Student: The target is a PTS EIIB type-3 domain-containing protein from Bacillota, possibly one domain of it: MKILLACNLGMSTSLLVEKIKEEAKKKNIDAEVDAVPFDKVALSVNQTDILLLGPQVRYLVNKFKDQFGDKIPVIEAMNMSDYALLKADNILRDAMDLYNKKK
The starting binder is an antibody Fv: VH: EVQLVESGGGLVKPGGSLKLSCAASGFTSNFNIESWVRQTPEKRLEWVAMIVVLGGETYYPDSVKGRFTISRDNAKNTLYLQMSSLRSEDTAMYYCARDDFLTDSLYWGQGTLVTVSS VL: DIQMTQSPASQSASLGESVTITCLASQTISIALAWYQQKPGKSPQLLIYAASNLADGVPSRFSGSGSGTKFSFKISSLQAEDFVSYYCQQSMSKPTTFGGGTKLEIK

Here is the predicted structure of the unmutated complex.
């Protein structure tokens, strides 16, 4: 599966992507994890199962669901506290819970 | 207004210790990552420490691991860099930087100079 | 560690000209690349993030492009204030690393 983060691609983004990859590996989830800025999400739509928005752009969730919801099963904003603490286990758990409901 | 002000730089002998401070003001949250970045006399930029402010998790490159410790006093809104076992190659201008998650903005201080010399 | 090779180390140009600065990464960094301007005696200032996105308030004469291992930074129609130093930075993996810098000098 492919998990895509829409973030500014600073060091916090890279740390979080690394931690999510580690959590997926621990949980035996075969996941590719990448990040793009939100204006480049359209380039990855057809290969993305889960789109996680940075919490600072939470107000765009419904716009992204309207625009990409037919192609991306899960579109959600990350919890601000989990993002700020780099709680990849919480982020991955919440994303997988939503993904499994869409099955 | 938002501001980062470094202090504590100076002249120190090799093997010595020094503690840098970075006082933050004008910020409305603690949802951020804070870092120390140094600039050598040759003008090279190097990241040397990072802290996730809420959780306290810290990261260092191998060049300073075990010698430098980043910490924060959240009540004073002040970031620290404890440096020990200093070497001549640690001579640099030390900047603090704040990656603020709410504003999605990166802020830098003006720097404090550390000179490690016999 | 990911090494960033920035070229040229210095460049002379005249007002109104265009210049291009290049950064090469030792392994793929996707688009996790930033460009900074540093004026003498000042801290670095972010110009471009995610290889091509202008930071807020940055004039449109600055642009960036590239992905993977090769990245370019261009200044069109050089102004007097542009004759300072520039750095790239990769943020793909820790430790984050910087290019060696480019000093832009007026002819």
């Amino acid at each position: 599966m492919k998990i895509l983060l829409a973030c500014n691609l600073g060091m916090s983004t890279s740390l979080l992507v690394e931690k999510i990859k580690e959590e997926a590996k621990k949980k035996n989830i075969d996941a590719e994890v990448d990040a793009v800025p939100f204006d480049k999400v359209a380039l990855s739509v057809n290969q993305t199962d889960i789109l996680l928005l940075g919490p600072q752009v939470r107000y765009l969730v419904n716009k992204f669901k309207d625009q990409f919801g037919d192609k991306i099963p899960v579109i959600e904003a990350m919890n601000m506290s989990d993002y700020a603490l780099l709680k990849a286990d919480n982020i991955l758990r919440d994303a997988m819970d939503l993904y499994n409901k869409k099955k | 207004e938002v501001q980062l002000v470094e202090s504590g730089g100076g002249l120190v002998k090799p093997g010595g210790s020094l503690k840098l401070s970075c006082a933050a003001s004008g910020f409305t949250s603690n949802f951020n990552i804070e870092s120390w970045v140094r600039q050598t006399p040759e003008k090279r930029l190097e990241w040397v420490a990072m802290i996730v402010v809420l959780g306290g998790e810290t990261y260092y490159p191998d060049s300073v691991k075990g010698r430098f410790t980043i910490s924060r006093d959240n009540a004073k809104n002040t970031l620290y860099l404890q440096m020990s076992s200093l070497r001549s190659e640690d001579t640099a201008m030390y900047y603090c930087a704040r990656d603020d998650f709410l504003t999605d903005s990166l802020y830098w201080g003006q720097g404090t100079l550390v000179t490690v010399s016999s | 560690d990911i090494q960033m090779t920035q070229s040229p180390a210095s460049q002379s140009a005249s007002l109104g000209e265009s210049v291009t600065i290049t950064c090469l990464a030792s392994q793929t960094i996707s688009i996790a690349l930033a460009w900074y301007q540093q004026k003498p005696g000042k801290s670095p200032q972010l110009l471009i993030y995610a290889a091509s996105n202008l930071a807020d308030g940055v004039p449109s004469r600055f642009s960036g492009s590239g992905s993977g291992t090769k990245f370019s930074f261009k200044i069109s129609s050089l102004q007097a204030e542009d004759f300072v130093s520039y750095y790239c930075q990769q943020s793909m993996s820790k430790p984050t690393t910087f290019g060696g810098g480019t000093k832009l000098e007026i002819k």
Nobody has measured affinity here: the structures and the verdicts on binding are all computed predictions.

Student: Numbering runs straight along each chain, H: and L: mark the binder, and unprefixed residues are the target's. Round 1 is H:E57Y/L:T96M. In CDR-H2, H:E57 forms a salt bridge with K19; in CDR-L3, L:T96 packs against M11. What happens?

Tutor: Predicted binding is far weaker, so the template stays. The model no longer settles on a reliable pose, so new contacts can't be read. Tyrosine has no negative charge to pair with K19, which may be part of it, but the two edits aren't separated.

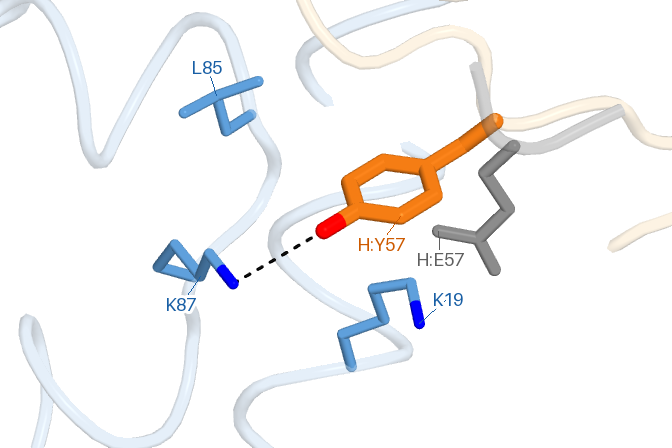
H:E57Y beside target residues K19, L85 and K87, with the old side chain gray, the new one orange and the target blue. These views use one predicted model apiece and draw its polar contacts as dashes; the text follows the consensus of the predictions, so the two can differ.

Student: Round 2 is H:V52L/H:L54F/L:Y49E. The two CDR-H2 residues sit on a greasy patch, H:V52 against L85 and L86, H:L54 against L85. L:Y49, in the light-chain framework, packs on N8.

Tutor: This one is predicted to bind far worse, and the template is unchanged. Again the placement is too uncertain to give contacts. Both CDR-H2 edits stay hydrophobic, so if they contribute, changed size and shape are likelier culprits than lost greasiness.

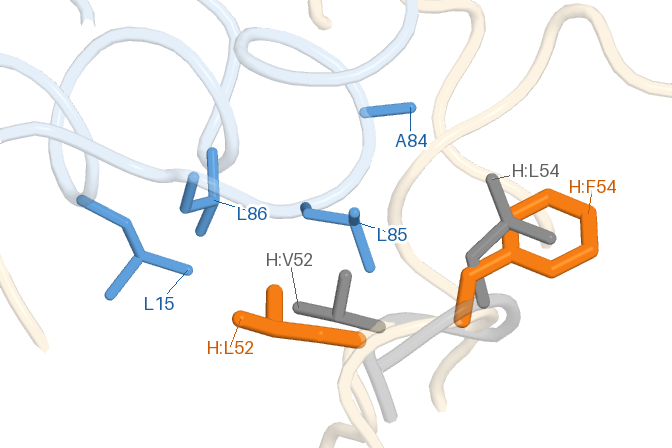
H:V52L and H:L54F, laid onto the earlier design's pose, near target residues L15, A84, L85 and L86.

Student: Round 3 is H:F31W/H:G55V/L:Y49Q. H:F31, in CDR-H1, packs on M80 and A84. H:G55, in CDR-H2, only grazes L85, and L:Y49 still rests on N8.

Tutor: The modelled interaction gets far weaker, and we keep the template. No dependable pose emerges, so there are no contacts to compare. Tryptophan is bulkier than phenylalanine and may not fit the same space, though any of the three edits could be responsible.

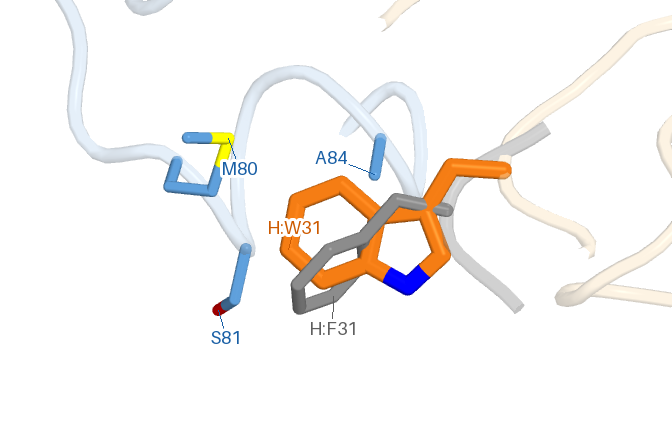
H:F31W near target residues M80, S81 and A84.

Student: Round 4 is H:F31L/L:A50L/L:S93D. H:F31 touches M80 and A84 as before. L:A50, in CDR-L2, packs on L9 and P37, while L:S93, in CDR-L3, has only light contact with M11 and S14.

Tutor: It is predicted to bind far worse, so the template carries on. The pose is unreliable here too. One possibility is that leucine at L:50 is too large for a spot alanine fills beside L9 and P37.

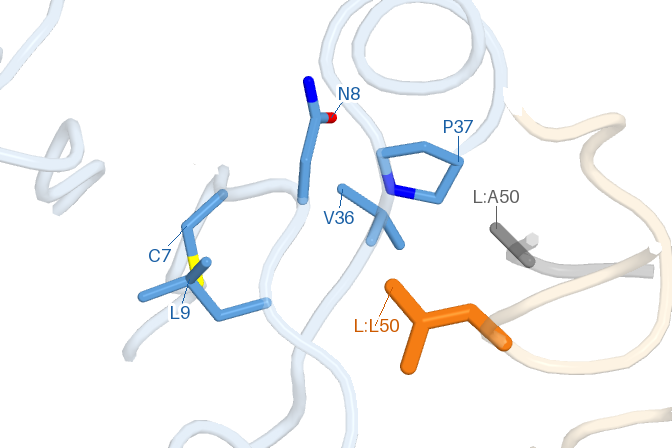
L:A50L near target residues C7, N8, L9, V36 and P37.

Student: Round 5 is H:E57Q/H:Y59V/L:S91V. H:E57 pairs with K19. H:Y59, also in CDR-H2, packs on L15 and hydrogen-bonds to K19. L:S91, in CDR-L3, uses its side chain to hydrogen-bond the backbone of L9 and its own backbone to reach S14, and it packs on G10 and M11.

Tutor: Predicted binding is far weaker; the template holds. With no trustworthy pose, the fate of each contact is unknown. Valine has no hydroxyl, so it can't replace the side-chain hydrogen bond to L9, a plausible share of the loss.

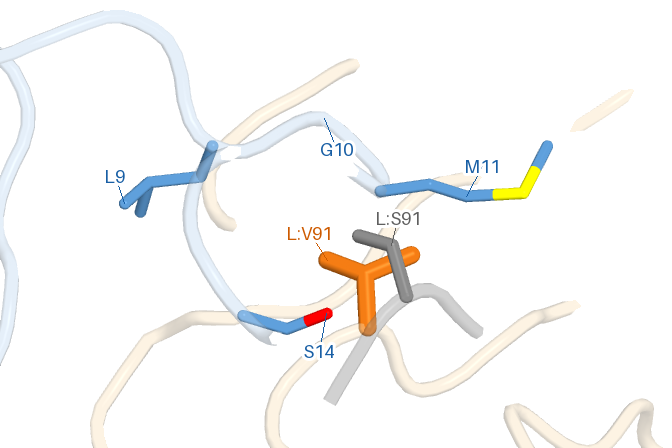
L:S91V near target residues L9, G10, M11 and S14.

Student: Round 6 is L:I31Y/L:K94R. L:I31, in CDR-L1, packs on L9 and P37. L:K94, in CDR-L3, packs on L15 and forms a salt bridge with E18.

Tutor: Predicted binding is far stronger, and this pair becomes the new template. L:Y31 now packs on P37 and K40, and L:R94 keeps the salt bridge with E18 but not the L15 contact. The heavy chain shifts as well: H:F31 loses M80 and A84, H:F101 loses S12, and H:N32 gains A84. Tyrosine's larger aromatic ring may suit P37 and K40, but the edits are untested singly.

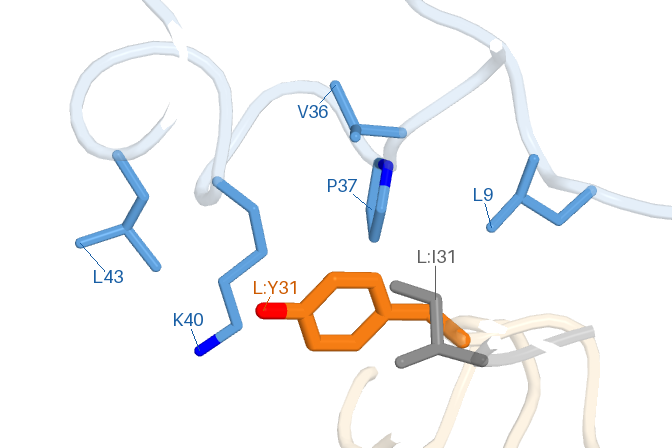
L:I31Y near target residues L9, V36, P37, K40 and L43.

Student: Round 7 is L:A50V/L:N53S/L:T96S on that new template. L:A50 packs on L9 and P37. L:N53, in CDR-L2, lightly touches P37, F38 and D39, and L:T96 sits on M11.

Tutor: It is predicted to bind worse, so the round 6 design remains the template. L:V50 packs on N8 and L9 instead, L:S53 has no lasting contact, and L:S96 still reaches M11. Serine's shorter side chain may explain the lost touch at L:53, but these small changes don't clearly account for the drop.

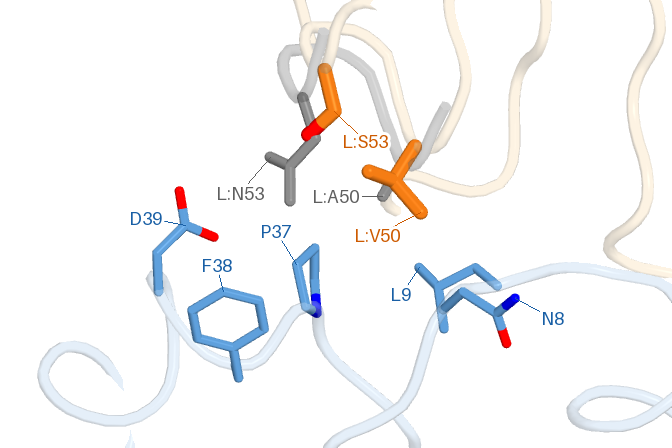
L:A50V and L:N53S near target residues N8, L9, P37, F38 and D39.

Student: Round 8 is H:F101I/L:S91Y/L:S93T. H:F101, in CDR-H3, packs on P55, Y83 and A84. L:S91 has its hydrogen bonds to L9 and S14 plus packing on G10 and M11, and L:S93 has no steady contact.

Tutor: The modelled interaction gets stronger, and all three edits enter the template. H:I101 packs on S12, Y83, A84 and L86. L:Y91 keeps both hydrogen bonds and adds packing on L9, while L:T93 just brushes S14 and E18. Tyrosine offers both a hydroxyl and a broad ring, which may help at L:91, but the credit is shared.

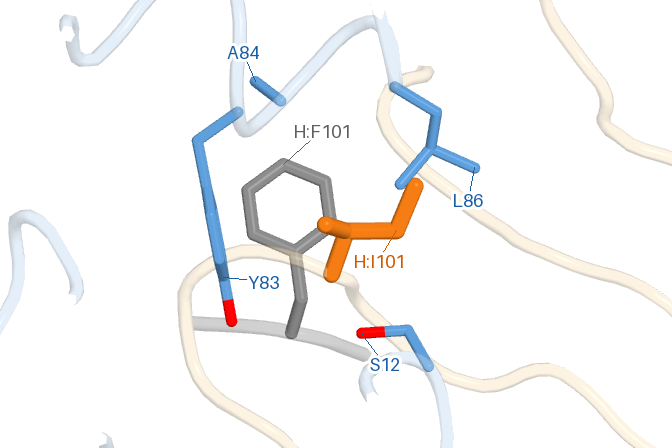
H:F101I near target residues S12, Y83, A84 and L86, with the old binder laid onto the new pose.

Student: Round 9 is H:I33V/H:D104N/L:Y49R. H:I33, in CDR-H1, packs on S12; H:D104, in CDR-H3, packs on G10; L:Y49 grazes N8 and L9.

Tutor: Predicted binding is about level, so nothing is carried forward. H:V33 touches S12 more lightly, H:N104 gains a hydrogen bond to N8 while staying on G10, and L:R49 still grazes N8. Valine's smaller size could cost a little that the new hydrogen bond repays.

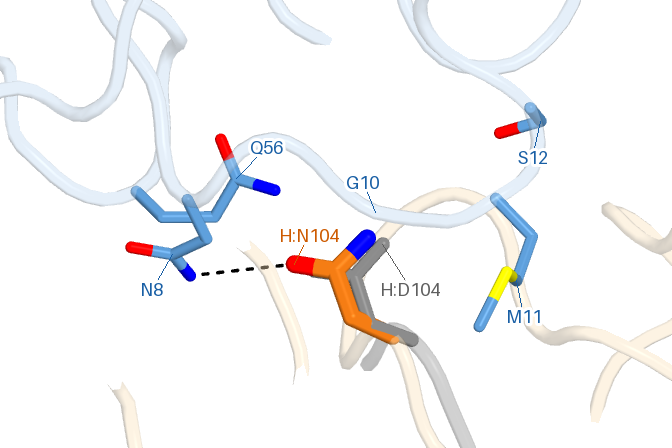
H:D104N near target residues N8, G10, M11, S12 and Q56.

Student: Round 10 is H:I33Q/L:A50V. H:I33 packs on S12, and L:A50 packs on L9.

Tutor: This is predicted to bind far worse, and the template stays put. Yet H:Q33 hydrogen-bonds the backbone of S12 and still packs there, H:D99 gains hydrogen bonds to S12, and L:V50 reaches L9 and P37. The contact list alone doesn't explain the fall; perhaps a polar side chain is costly at H:33, close to L15 and L86.

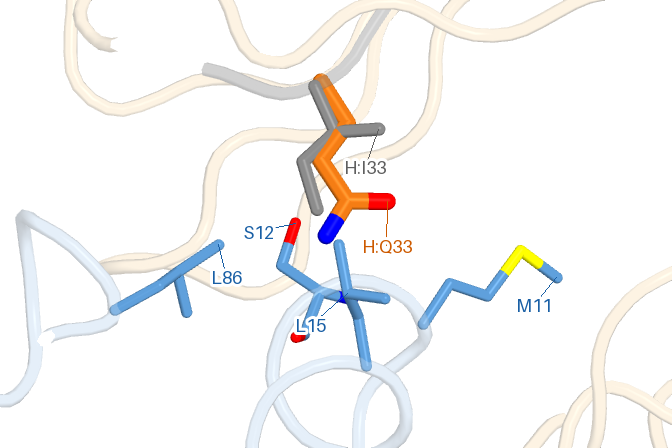
H:I33Q near target residues M11, S12, L15 and L86.

Student: Round 11 is H:Y59P/L:Y49F/L:R94G. H:Y59 packs on L15, L:Y49 grazes N8 and L9, and L:R94 holds E18 by a salt bridge, packing and a backbone hydrogen bond.

Tutor: Predicted binding is weaker, so the template is kept. H:P59 makes no steady contact, L:F49 packs on N8, and L:G94 retains only the backbone hydrogen bond. The salt bridge from H:E57 to K19 disappears too. Glycine has no charged side chain to offer E18, a likely but unproven contributor.

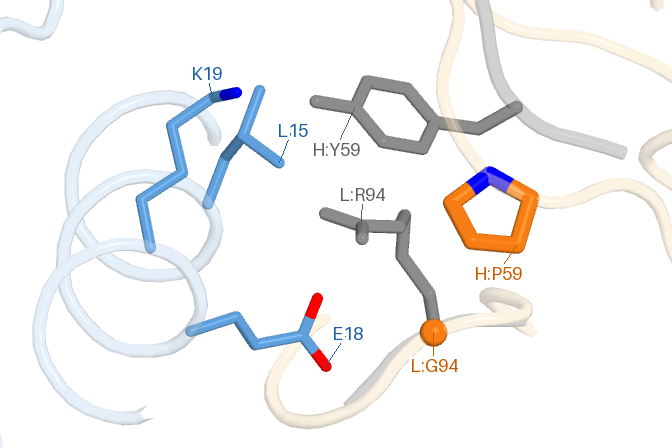
L:R94G and H:Y59P near target residues L15, E18 and K19.

Student: Round 12 is H:Y59K/H:D104W. H:Y59 packs on L15 and H:D104 on G10.

Tutor: No real change in predicted binding, and the template is not replaced. H:K59 still packs on L15 and H:W104 on G10, which may be why the swaps are tolerated. Notably, L:R94 leaves its salt bridge with E18 for a hydrogen bond to the backbone of M11, at no visible cost.

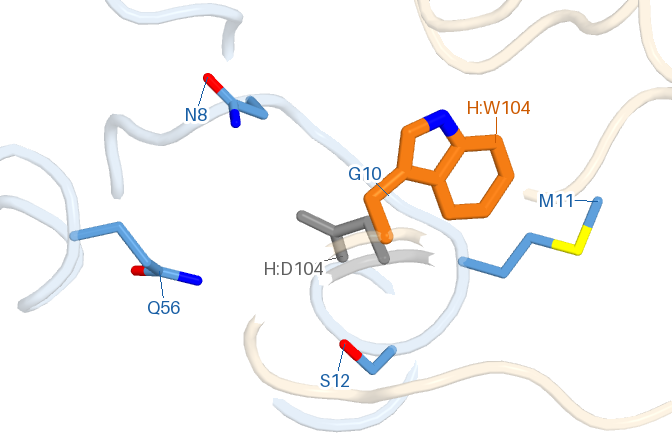
H:D104W near target residues N8, G10, M11, S12 and Q56.

Student: Round 13 is L:Y91F/L:R94L. L:Y91 hydrogen-bonds the L9 backbone through its side chain and S14 through its backbone, and packs on L9, G10 and M11. L:R94 grips E18.

Tutor: It is predicted to bind worse; the template survives. L:F91 keeps only the backbone hydrogen bond to S14, and L:L94 packs on L15 instead of pairing with E18. Phenylalanine lacks the hydroxyl that reached L9, which probably matters, though the lost charge at L:94 is tangled up with it.

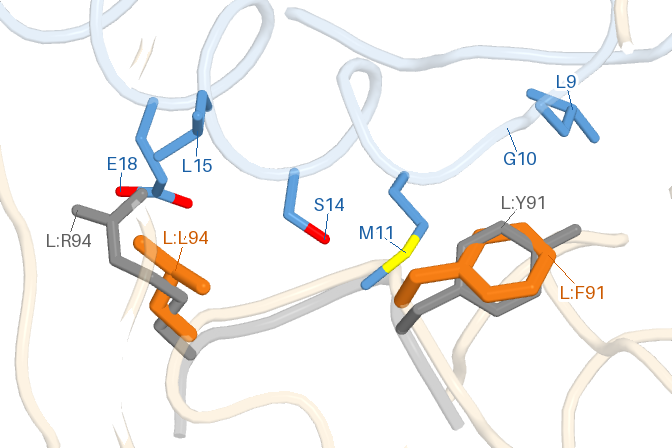
L:Y91F and L:R94L near target residues L9, G10, M11, S14, L15 and E18.

Student: Round 14 is H:I33L/L:N53K/L:M92K. H:I33 packs on S12, L:N53 grazes N8, and L:M92, in CDR-L3, lightly touches S14, V17, E18, D34 and A35.

Tutor: Predicted binding is stronger, and the trio joins the template. H:L33 packs on S12 and L15, L:K53 hydrogen-bonds N8, and L:K92 forms a salt bridge with D34. Lysine's positive charge suits that acidic residue, though no single edit can claim the gain.

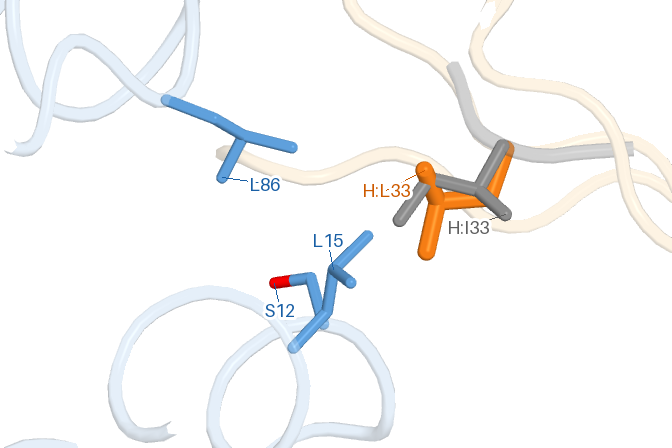
H:I33L near target residues S12, L15 and L86.

Student: Round 15 is H:F31H/H:E57Q/L:Y91F. H:F31 now packs on A84 and L85, H:E57 pairs with K19, and L:Y91 has its hydrogen bonds to L9 and S14 and packs on L9 and M11.

Tutor: The modelled interaction gets weaker, leaving the template as it was. H:H31 has no steady contact, H:Q57 only brushes K19, and L:F91 loses the hydrogen bond to L9 but keeps S14. Neutral glutamine can't form a salt bridge with K19, one of several losses that may add up.

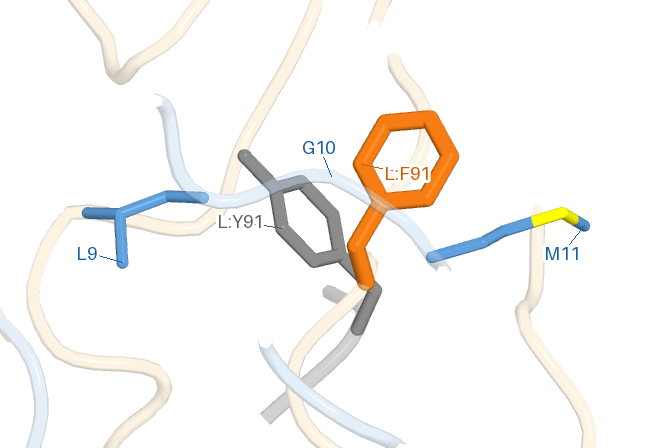
L:Y91F near target residues L9, G10 and M11.

Student: Round 16 is L:Y31P/L:Y91F. L:Y31 packs on P37 and K40; L:Y91 is as before.

Tutor: It is predicted to bind far worse, and the template stands. L:P31 packs on L9 and P37, and L:F91 again lacks the L9 hydrogen bond. H:D104 loses N8 and G10, and L:Y49 loses N8. New salt bridges from L:K53 to D39 and L:R94 to E22 don't compensate. Proline lacks tyrosine's aromatic ring, a possible reason K40 is given up.

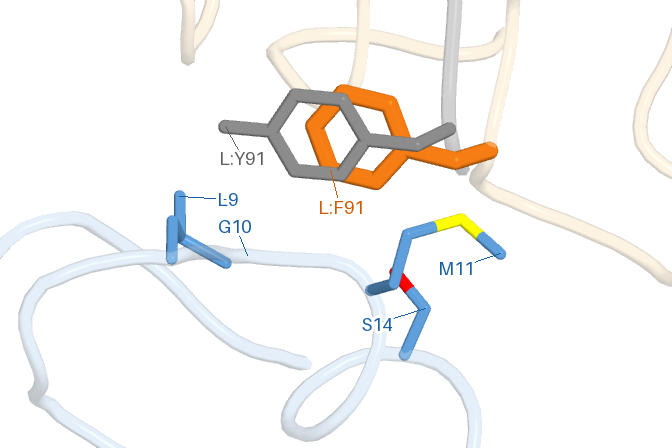
L:Y91F near target residues L9, G10, M11 and S14.

Student: Which design finishes best?

Tutor: The round 14 design, predicted to bind far better than the start: VH: EVQLVESGGGLVKPGGSLKLSCAASGFTSNFNLESWVRQTPEKRLEWVAMIVVLGGETYYPDSVKGRFTISRDNAKNTLYLQMSSLRSEDTAMYYCARDDILTDSLYWGQGTLVTVSS VL: DIQMTQSPASQSASLGESVTITCLASQTISYALAWYQQKPGKSPQLLIYAASKLADGVPSRFSGSGSGTKFSFKISSLQAEDFVSYYCQQYKTRPTTFGGGTKLEIK

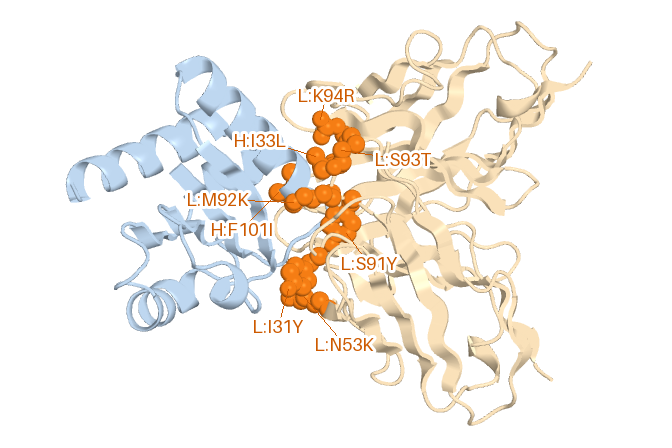
The whole final complex, target pale blue and binder pale orange, with side chains that differ from the start as orange spheres.

Student: So what does this target want from a binder?

Tutor: The predictions favor a greasy core ringed by well-placed charges. At H:33, leucine looks best, valine passes, and glutamine appears in a steep loss. H:31 seems to want phenylalanine, since tryptophan, leucine and histidine all sit in losing sets. Keep H:V52 and H:L54 against L85 and L86, and isoleucine at H:101.

For charge, keep an acid at H:57 for K19, and lysine at L:92 for D34. Arginine at L:94 suits E18, though round 12 shows that the salt bridge can vanish without a predicted penalty.

On the light chain, L:91 favors tyrosine, which packs and hydrogen-bonds L9; every set with valine or phenylalanine there does worse. Tyrosine also looks good at L:31, and lysine at L:53 can reach N8. Keep L:50 small, because valine and leucine appear only in losing sets.

H:104 is forgiving, and H:59 accepts lysine, which still covers L15. Avoid stripping charge opposite K19, or putting polar groups at H:33. Most edits came bundled, so these are leanings to test one at a time.